The target was a hemerythrin-like domain-containing protein from Azospirillum.

Target sequence: MASVTVSTTLYRDHHASVGQLVDRIESQLAAPSVASDPASLIATVRELFGIFAVHLSLEDSALYPRLLAHRDTRLRSTAARFQAEMGDLRGRFDLYRTRWPGPVAVAKDPAAFVRETRDVVAALKHRIGREDRELYDLIDRAGLASVA

Starting minibinder sequence: NRIERELYRYLDRVERILRRIRRGGEDPAEDLAEAFRELKAVERLARKFRTEPDDWGYFRRAQKRYVQLLKLFLDAEERVEAARRRRRRRRRRR

Structure prediction before any mutation:
């Protein structure tokens, strides 16, 4: 049972990078021409999921093992809940990526691509906001308590 | 390819910095800051891939190593923080 201090700095930095890309995607989705000219949206979505895959891999291999073994019961239970919820979200992200692998698929139904992109990006944005407020803040507070 | 080579150069630099921290380098806090800046350079380079058909697929080996180095960075962060706590405890007792 580890009482190791867990830093959130790197994970929050990934969230900042993801947030910048989400903001760009939201602007692209607001353009009236997005369905008829989706190339920029396609590229930005690829950039987002590329960075997000690294972030998730790091959370799975480094963050969650540390939190699930942590001495603080609130951290353990909160981490277990967030990890379980990510399983469902990952399935949703995987289905989206399978349906929209590139421009040929998008060209067959651009309106559906735009709708589904809006939905999946909203889910991702909601999740990282919850992580910041509920999981990462709890980690930071637990770190301060152990120093004191 | 050229982008993969460039990513490996940044990753090699991160690894060298982390080894320096492990060996007890002179300024571990500055070494961590330097390593973090280099890891950010990898991220920026990967973001410029939006025009490539499979940006992280091209870098499967680099991505695996990148995640490994991120984990080593986190380990180094923990070690440096533990050392800082030991020094603060010694000063408080004085």
């Amino acid at each position: 049972m580890a009482s190791v201090t867990v830093s959130t700095t790197l994970y929050r930095d990934h969230h900042a990078s993801v947030g910048q890309l989400v903001d760009r995607i939201e602007s692209q989705l607001a353009a009236p021409s997005v369905a008829s000219d989706p190339a920029s949206l396609i590229a930005t979505v690829r950039e987002l999921f590329g960075i997000f895959a690294v972030h998730l891999s790091l959370e799975d291999s480094a963050l969650y093992p540390r939190l699930l073994a942590h001495r603080d019961t609130r951290l353990r239970s909160t981490a277990a809940r967030f990890q379980a919820e990510m399983g469902d979200l990952r399935g949703r992200f995987d289905l989206y990526r399978t349906r929209w692998p590139g421009p040929v698929a998008v060209a067959k139904d651009p309106a559906a691509f735009v709708r589904e992109t809006r939905d999946v990006v909203a889910a991702l944005k909601h999740r990282i906001g919850r992580e910041d407020r509920e999981l990462y803040d709890l980690i930071d507070r637990a770190g301060l308590a152990s120093v004191a | 390819n050229r982008i993969e080579r460039e990513l490996y150069r940044y990753l090699d630099r991160v690894e060298r910095i982390l080894r320096r921290i492990r060996r007890g380098g002179e300024d571990p806090a500055e070494d961590l800051a330097e390593a973090f800046r280099e890891l950010k350079a990898v991220e920026r380079l990967a973001r410029k891939f939006r025009t490539e058909p499979d940006d992280w697929g091209y870098f499967r080996r680099a991505q695996k190593r990148y995640v490994q180095l991120l984990k080593l960075f986190l380990d180094a962060e923990e070690r440096v923080e533990a050392a800082r706590r030991r020094r603060r405890r010694r000063r408080r007792r004085r």

All structures described here, and all gains, losses and ties in binding, were computed rather than measured.

## Design 1: Phe36 to Gln

The variant with binder Phe36 swapped to Gln was predicted to bind less tightly than the starting design. Phe36, on the binder's second helix, had rested against target Leu10 and Asp13, whereas Gln only grazed Thr9 and Asp13. The neutral amide probably gave up the ring's packing without supplying anything in return. Phe36 was retained.

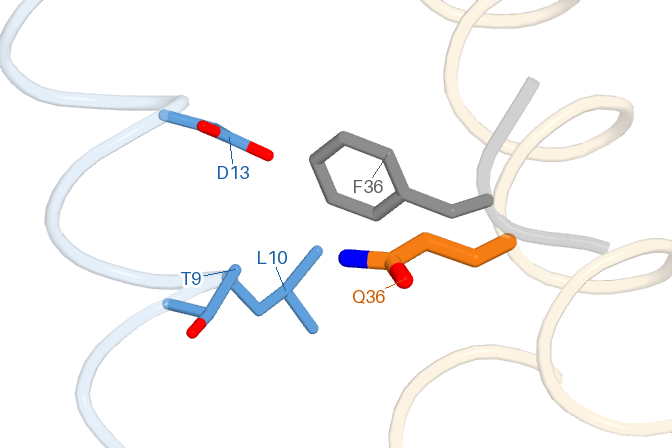
Phe36 to Gln beside target Thr9, Leu10 and Asp13, with the old side chain gray, the new one orange and target residues blue. The close-ups each come from a single predicted structure, whose polar contacts are dashed; a bond that most other predictions lack is treated as absent in the text.

## Design 2: Gln63 to Arg, Val67 to Ala

Next to the starting design, this pair of third-helix swaps gave worse predicted binding. Arg63 lay against target Val54 as Gln had, but Ala67 lost valine's contact with target Ser57 and only brushed Val54. The smaller side chain was a plausible cause, although neither swap was tested alone. Both were dropped.

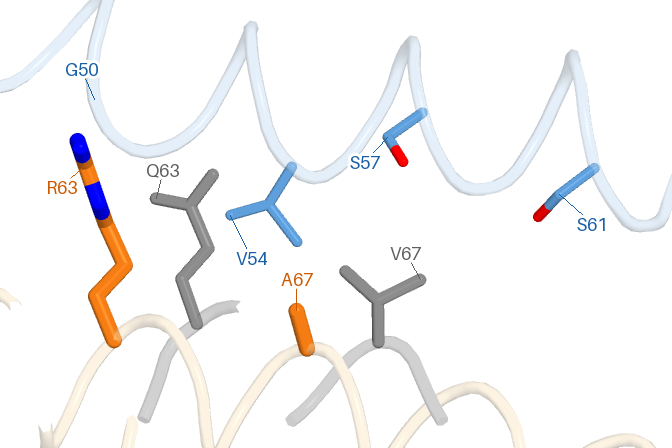
Gln63 to Arg and Val67 to Ala, with target Gly50, Val54, Ser57 and Ser61.

## Design 3: Asp75 to Val

With Val replacing Asp75 on the third helix, the binder was predicted to be superior, and it became the best design so far. Asp75 had formed a salt bridge with target Arg66, while Val made no lasting contact. Binder Glu78 also lost its contact with target Val4. These losses did not explain the gain.

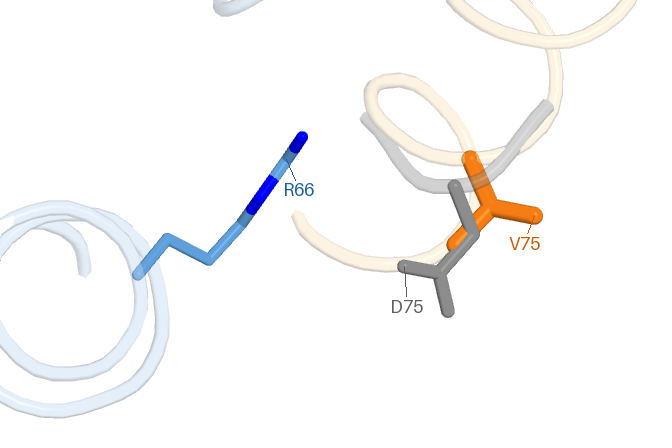
Asp75 to Val, with target Arg66.

## Design 4: Arg50 to Ser, Thr51 to Ala

The complex carrying these second-helix swaps was computed to be tighter than that of the best design so far, and both were kept. Arg50 had no stable partner, and Thr51 had made a backbone hydrogen bond to target Arg46. Their smaller replacements only skimmed the surface around target Arg46 and Glu47.

Elsewhere, binder Pro53 gained a backbone hydrogen bond to target Arg46, while binder Phe59 and Val67 settled against target Gly50 and Val54, respectively. Less bulk may have let the helices seat more closely, but the credit could not be divided between the swaps.

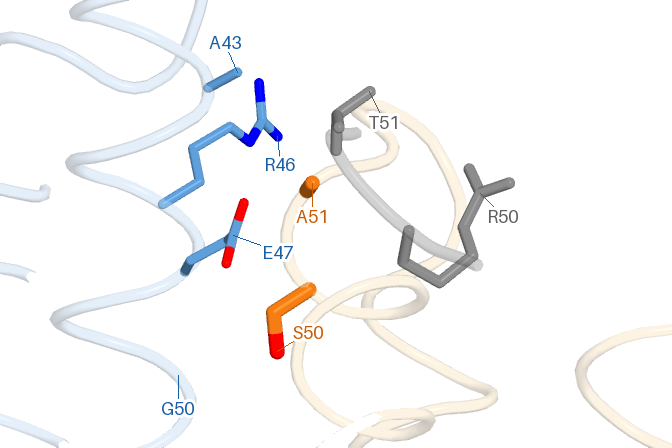
Arg50 to Ser and Thr51 to Ala, with target Ala43, Arg46, Glu47 and Gly50.

## Design 5: Phe36 to Met, Val67 to Lys

Compared with the best design so far, this variant was predicted to bind far worse and was discarded. Phe36 had contacted target Asp13, and Val67 had lain against target Val54 and Ser57. The new binder could not be placed reliably on the target, so its contacts were unknown. A long, charged lysine may have suited valine's snug site poorly, though Met36 could also have contributed.

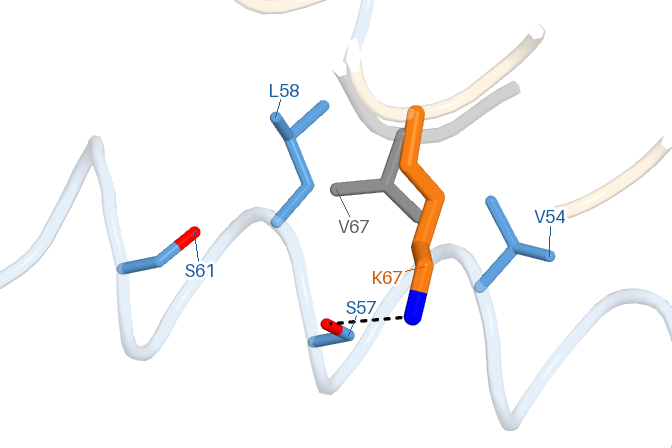
Val67 to Lys, with target Val54, Ser57, Leu58 and Ser61.

## Design 6: Phe36 to Arg

Installing Arg at position 36 produced a binder of roughly equivalent predicted strength. A salt bridge to target Asp13 replaced the ring's packing, but binder Lys40 lost both its salt bridge and its packing with that same aspartate. The arginine seemed to take over an existing pairing, which could explain why it broke even where neutral Gln had not. The swap was not adopted.

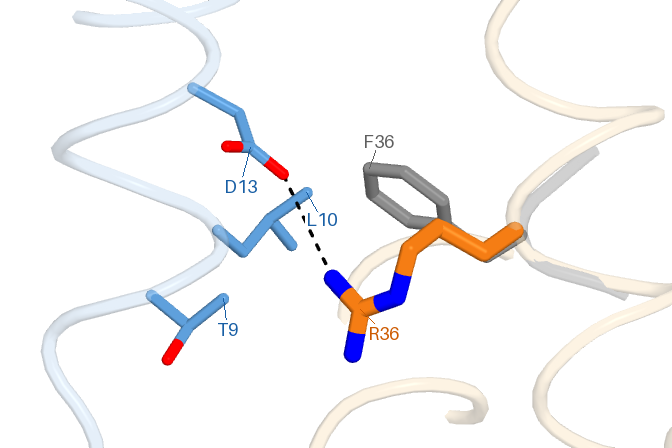
Phe36 to Arg, with target Thr9, Leu10 and Asp13.

## Design 7: Pro53 to Ala

Swapping Pro53 to Ala gave a tighter modelled complex, which made this the best design so far. The residue sat in the loop between the binder's second and third helices. Ala lost proline's backbone hydrogen bond to target Arg46 and found no other partner, while binder Phe59 and Arg85 lost contact with target Gly50 and Val147, respectively. The contacts did not account for the improvement, although removing proline's backbone constraint may have relaxed the loop.

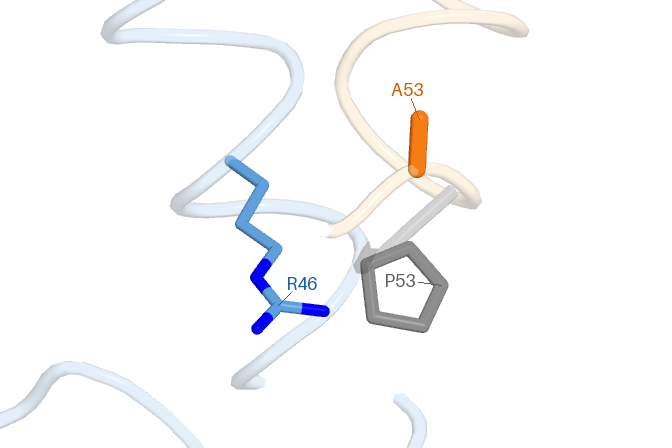
Pro53 to Ala, with target Arg46.

## Design 8: Gly25 to Glu, Glu43 to Gln

Set beside the best design so far, this variant was expected to bind about equally well. Loop position 25 made no lasting target contact with either residue. On the second helix, Gln43 preserved glutamate's hydrogen bond to target Ser17 while removing a negative charge near target Asp13, and binder Phe36 regained contact with target Leu10. These apparent advantages brought no net gain, and neither swap was kept.

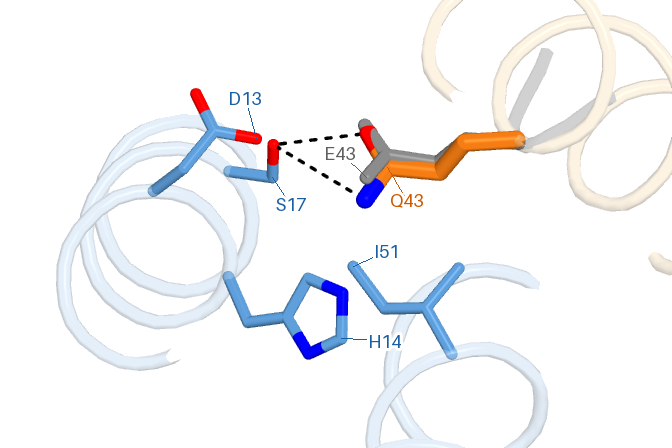
Glu43 to Gln, with target Asp13, His14, Ser17 and Ile51.

## Design 9: Phe36 to Leu, Ala51 to Glu

With these second-helix swaps in place, the binder was predicted to be far inferior. Leu36 only brushed target Leu10 and Asp13, where Phe had pressed against the aspartate. Ala51 had fitted against target Ala43 and Glu47, whereas Glu51 lost the former contact and brought its negative charge close to the latter. Repulsion and looser packing could both have contributed, and the pair was rejected.

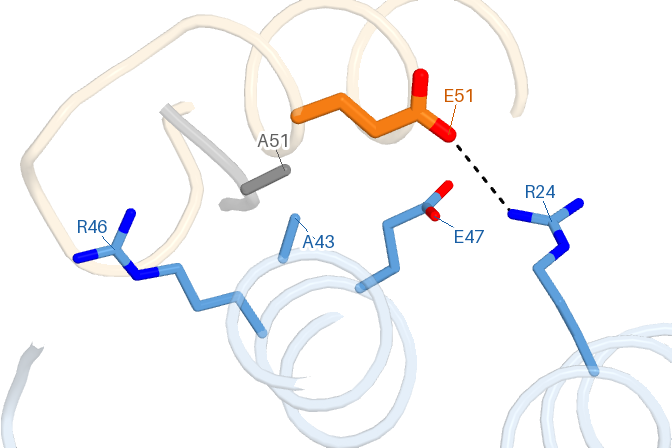
Ala51 to Glu, with target Arg24, Ala43, Arg46 and Glu47.

## Design 10: Glu43 to Asp, Arg47 to Lys

The complex with these charge-preserving swaps on the second helix was computed to be much weaker than that of the best design so far. The shorter Asp43 lost the hydrogen bond to target Ser17. Lys47 kept arginine's packing against target Leu21, Glu47 and Ile51 and no longer sat close to target Arg24, but it lost the salt bridge to Glu47.

Binder Lys40 also lost its hydrogen bond to target Ser17, and new packing by binder Phe59 and Gln63 did not compensate. Side-chain reach and shape apparently mattered beyond charge at one or both positions. Neither swap was carried forward.

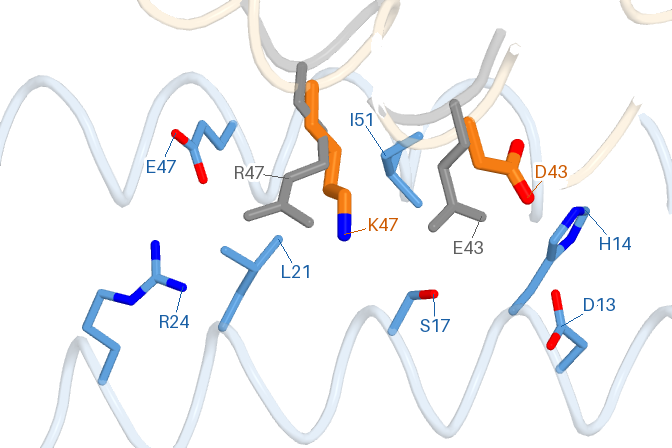
Glu43 to Asp and Arg47 to Lys, with target Asp13, His14, Ser17, Leu21, Arg24, Glu47 and Ile51.

## Design 11: Gln63 to His, Leu74 to Tyr

Relative to the best design so far, predicted binding was far worse with these third-helix swaps, and both were dropped. Gln63 had touched target Val54, and Leu74 had nestled among target Leu10, Tyr11 and Leu58. No dependable arrangement of the new complex emerged. Tyrosine may have been too large or polar for that hydrophobic patch, but an effect of His63 could not be excluded.

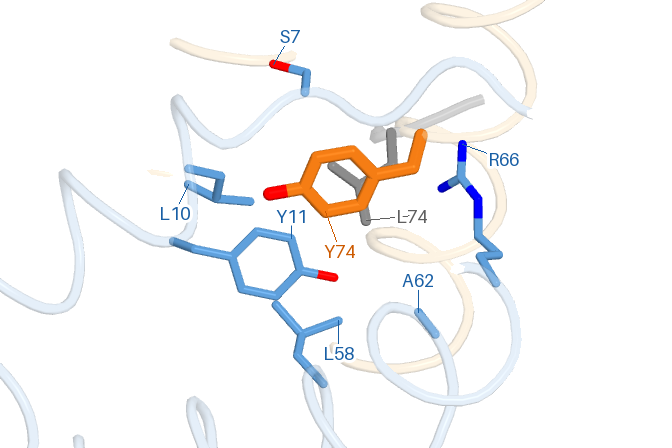
Leu74 to Tyr, with target Ser7, Leu10, Tyr11, Leu58, Ala62 and Arg66.

## Design 12: Leu70 to Ala

With Leu70 on the third helix shortened to Ala, the binder was predicted to be inferior. Leucine had spanned target Leu10, His14 and Leu58, while alanine reached only Leu58. Binder Phe36 and Glu43 gained packing, but Lys40 lost its polar bonds to target Asp13 and Ser17. Leucine's bulk probably both filled the hydrophobic patch and helped position the neighbouring helix, and it was retained.

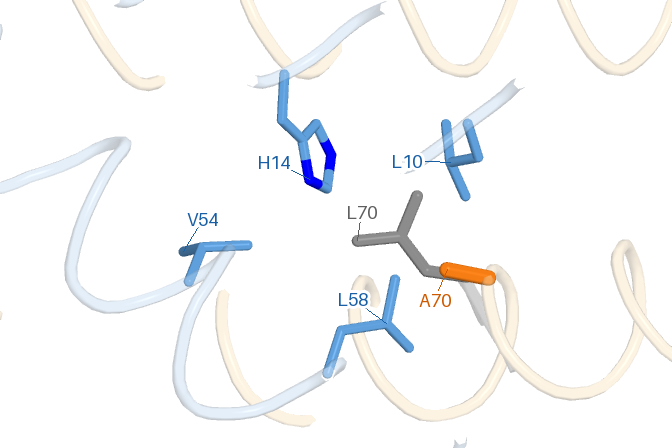
Leu70 to Ala, with target Leu10, His14, Val54 and Leu58.

## Design 13: Glu43 to Gln

The variant carrying Glu43 to Gln alone was modelled to bind about as tightly as the best design so far. As in Design 8, the hydrogen bond to target Ser17 survived and the like-charge pairing with target Asp13 disappeared. This suggested that charge mattered little here, and that Glu25 had not been masking a benefit. Glu43 stayed.

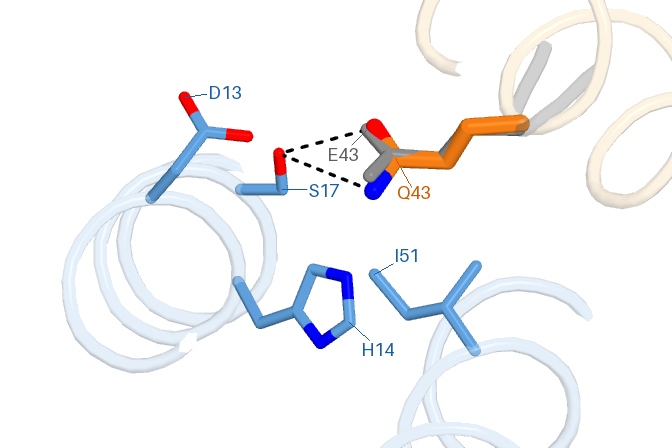
Glu43 to Gln, with target Asp13, His14, Ser17 and Ile51.

## Design 14: Lys40 to His

Next to the best design so far, the variant with His at second-helix position 40 was predicted to bind about equally well. Lysine had made a salt bridge to target Asp13 and a hydrogen bond to target Ser17. Histidine gave these up but stayed against Asp13 and hydrogen-bonded to it, apparently an adequate substitute. The swap was not taken forward.

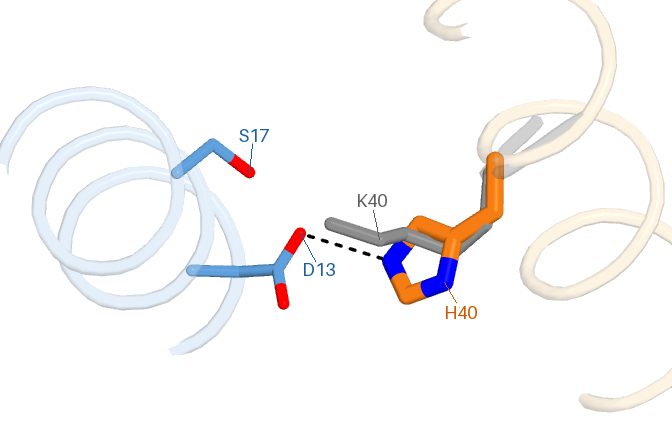
Lys40 to His, with target Asp13 and Ser17.

## Design 15: Leu70 to Phe, Leu74 to Lys

With both third-helix leucines replaced, the binder was computed to be greatly inferior and was set aside. Phe70 kept contact with target Leu10 and Leu58 but exchanged His14 for Ala62. Lys74 left the patch of target Leu10, Tyr11 and Leu58 and merely grazed Arg66. The binder shifted, and its Phe36 and Lys40 lost their packing against target Asp13. Placing a charge at a hydrophobic site was a likely cause, although the larger Phe70 may have shared responsibility.

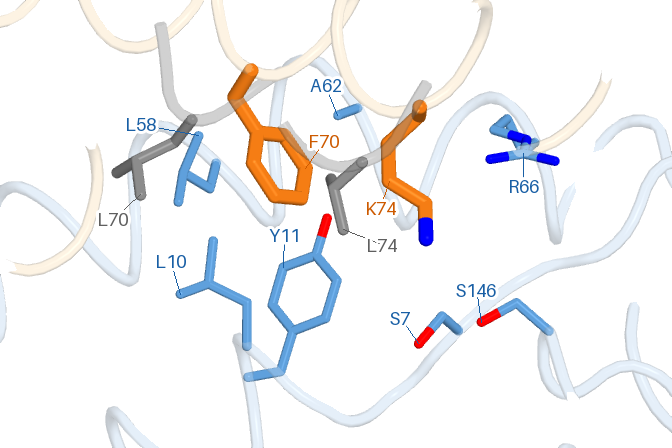
Leu70 to Phe and Leu74 to Lys, with target Ser7, Leu10, Tyr11, Leu58, Ala62, Arg66 and Ser146.

## What the predictions favored

Design 7 was the best overall, with a confidently modelled interface and far better predicted binding than the start. It carried Arg50 to Ser, Thr51 to Ala, Pro53 to Ala and Asp75 to Val.

Final sequence: NRIERELYRYLDRVERILRRIRRGGEDPAEDLAEAFRELKAVERLARKFSAEADDWGYFRRAQKRYVQLLKLFLVAEERVEAARRRRRRRRRRR

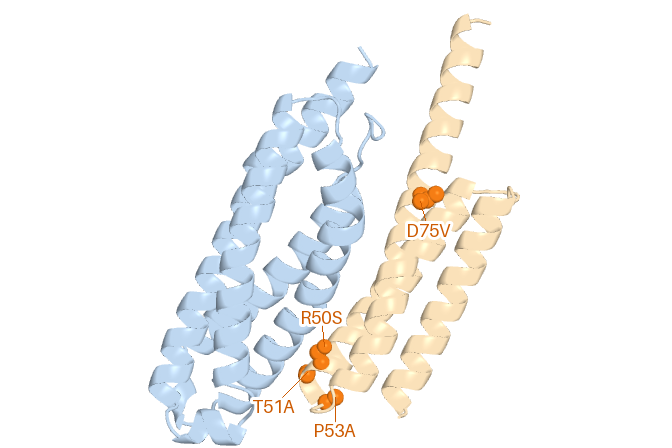
The final complex, with the target pale blue, the binder pale orange and side chains that differ from the start as orange spheres.

The predictions favored aliphatic side chains on the binder's third helix: Leu70 and Leu74 against the patch around target Leu10 and Leu58, and Val67 against target Val54, Ser57 and Leu58. Binder Gln63, Tyr66 and Lys71 extended this packing, while Glu77 and Glu78 bonded to target Ser7 and Arg66, respectively.

On the second helix, they favored Phe or Arg at 36 and Lys or His at 40 to engage target Asp13, Glu or Gln at 43 to reach target Ser17, and Arg at 47 to pair with target Glu47. Small residues at 50 and 51 were preferred as a pair, and Ala53 and Val75 each helped without a lasting target contact.

The predictions argued most directly against Gln at 36 and Ala at 70. Paired swaps also cautioned against lysine or tyrosine among the aliphatic positions, an acid at 51 facing target Glu47, and shorter side chains at 43 and 47.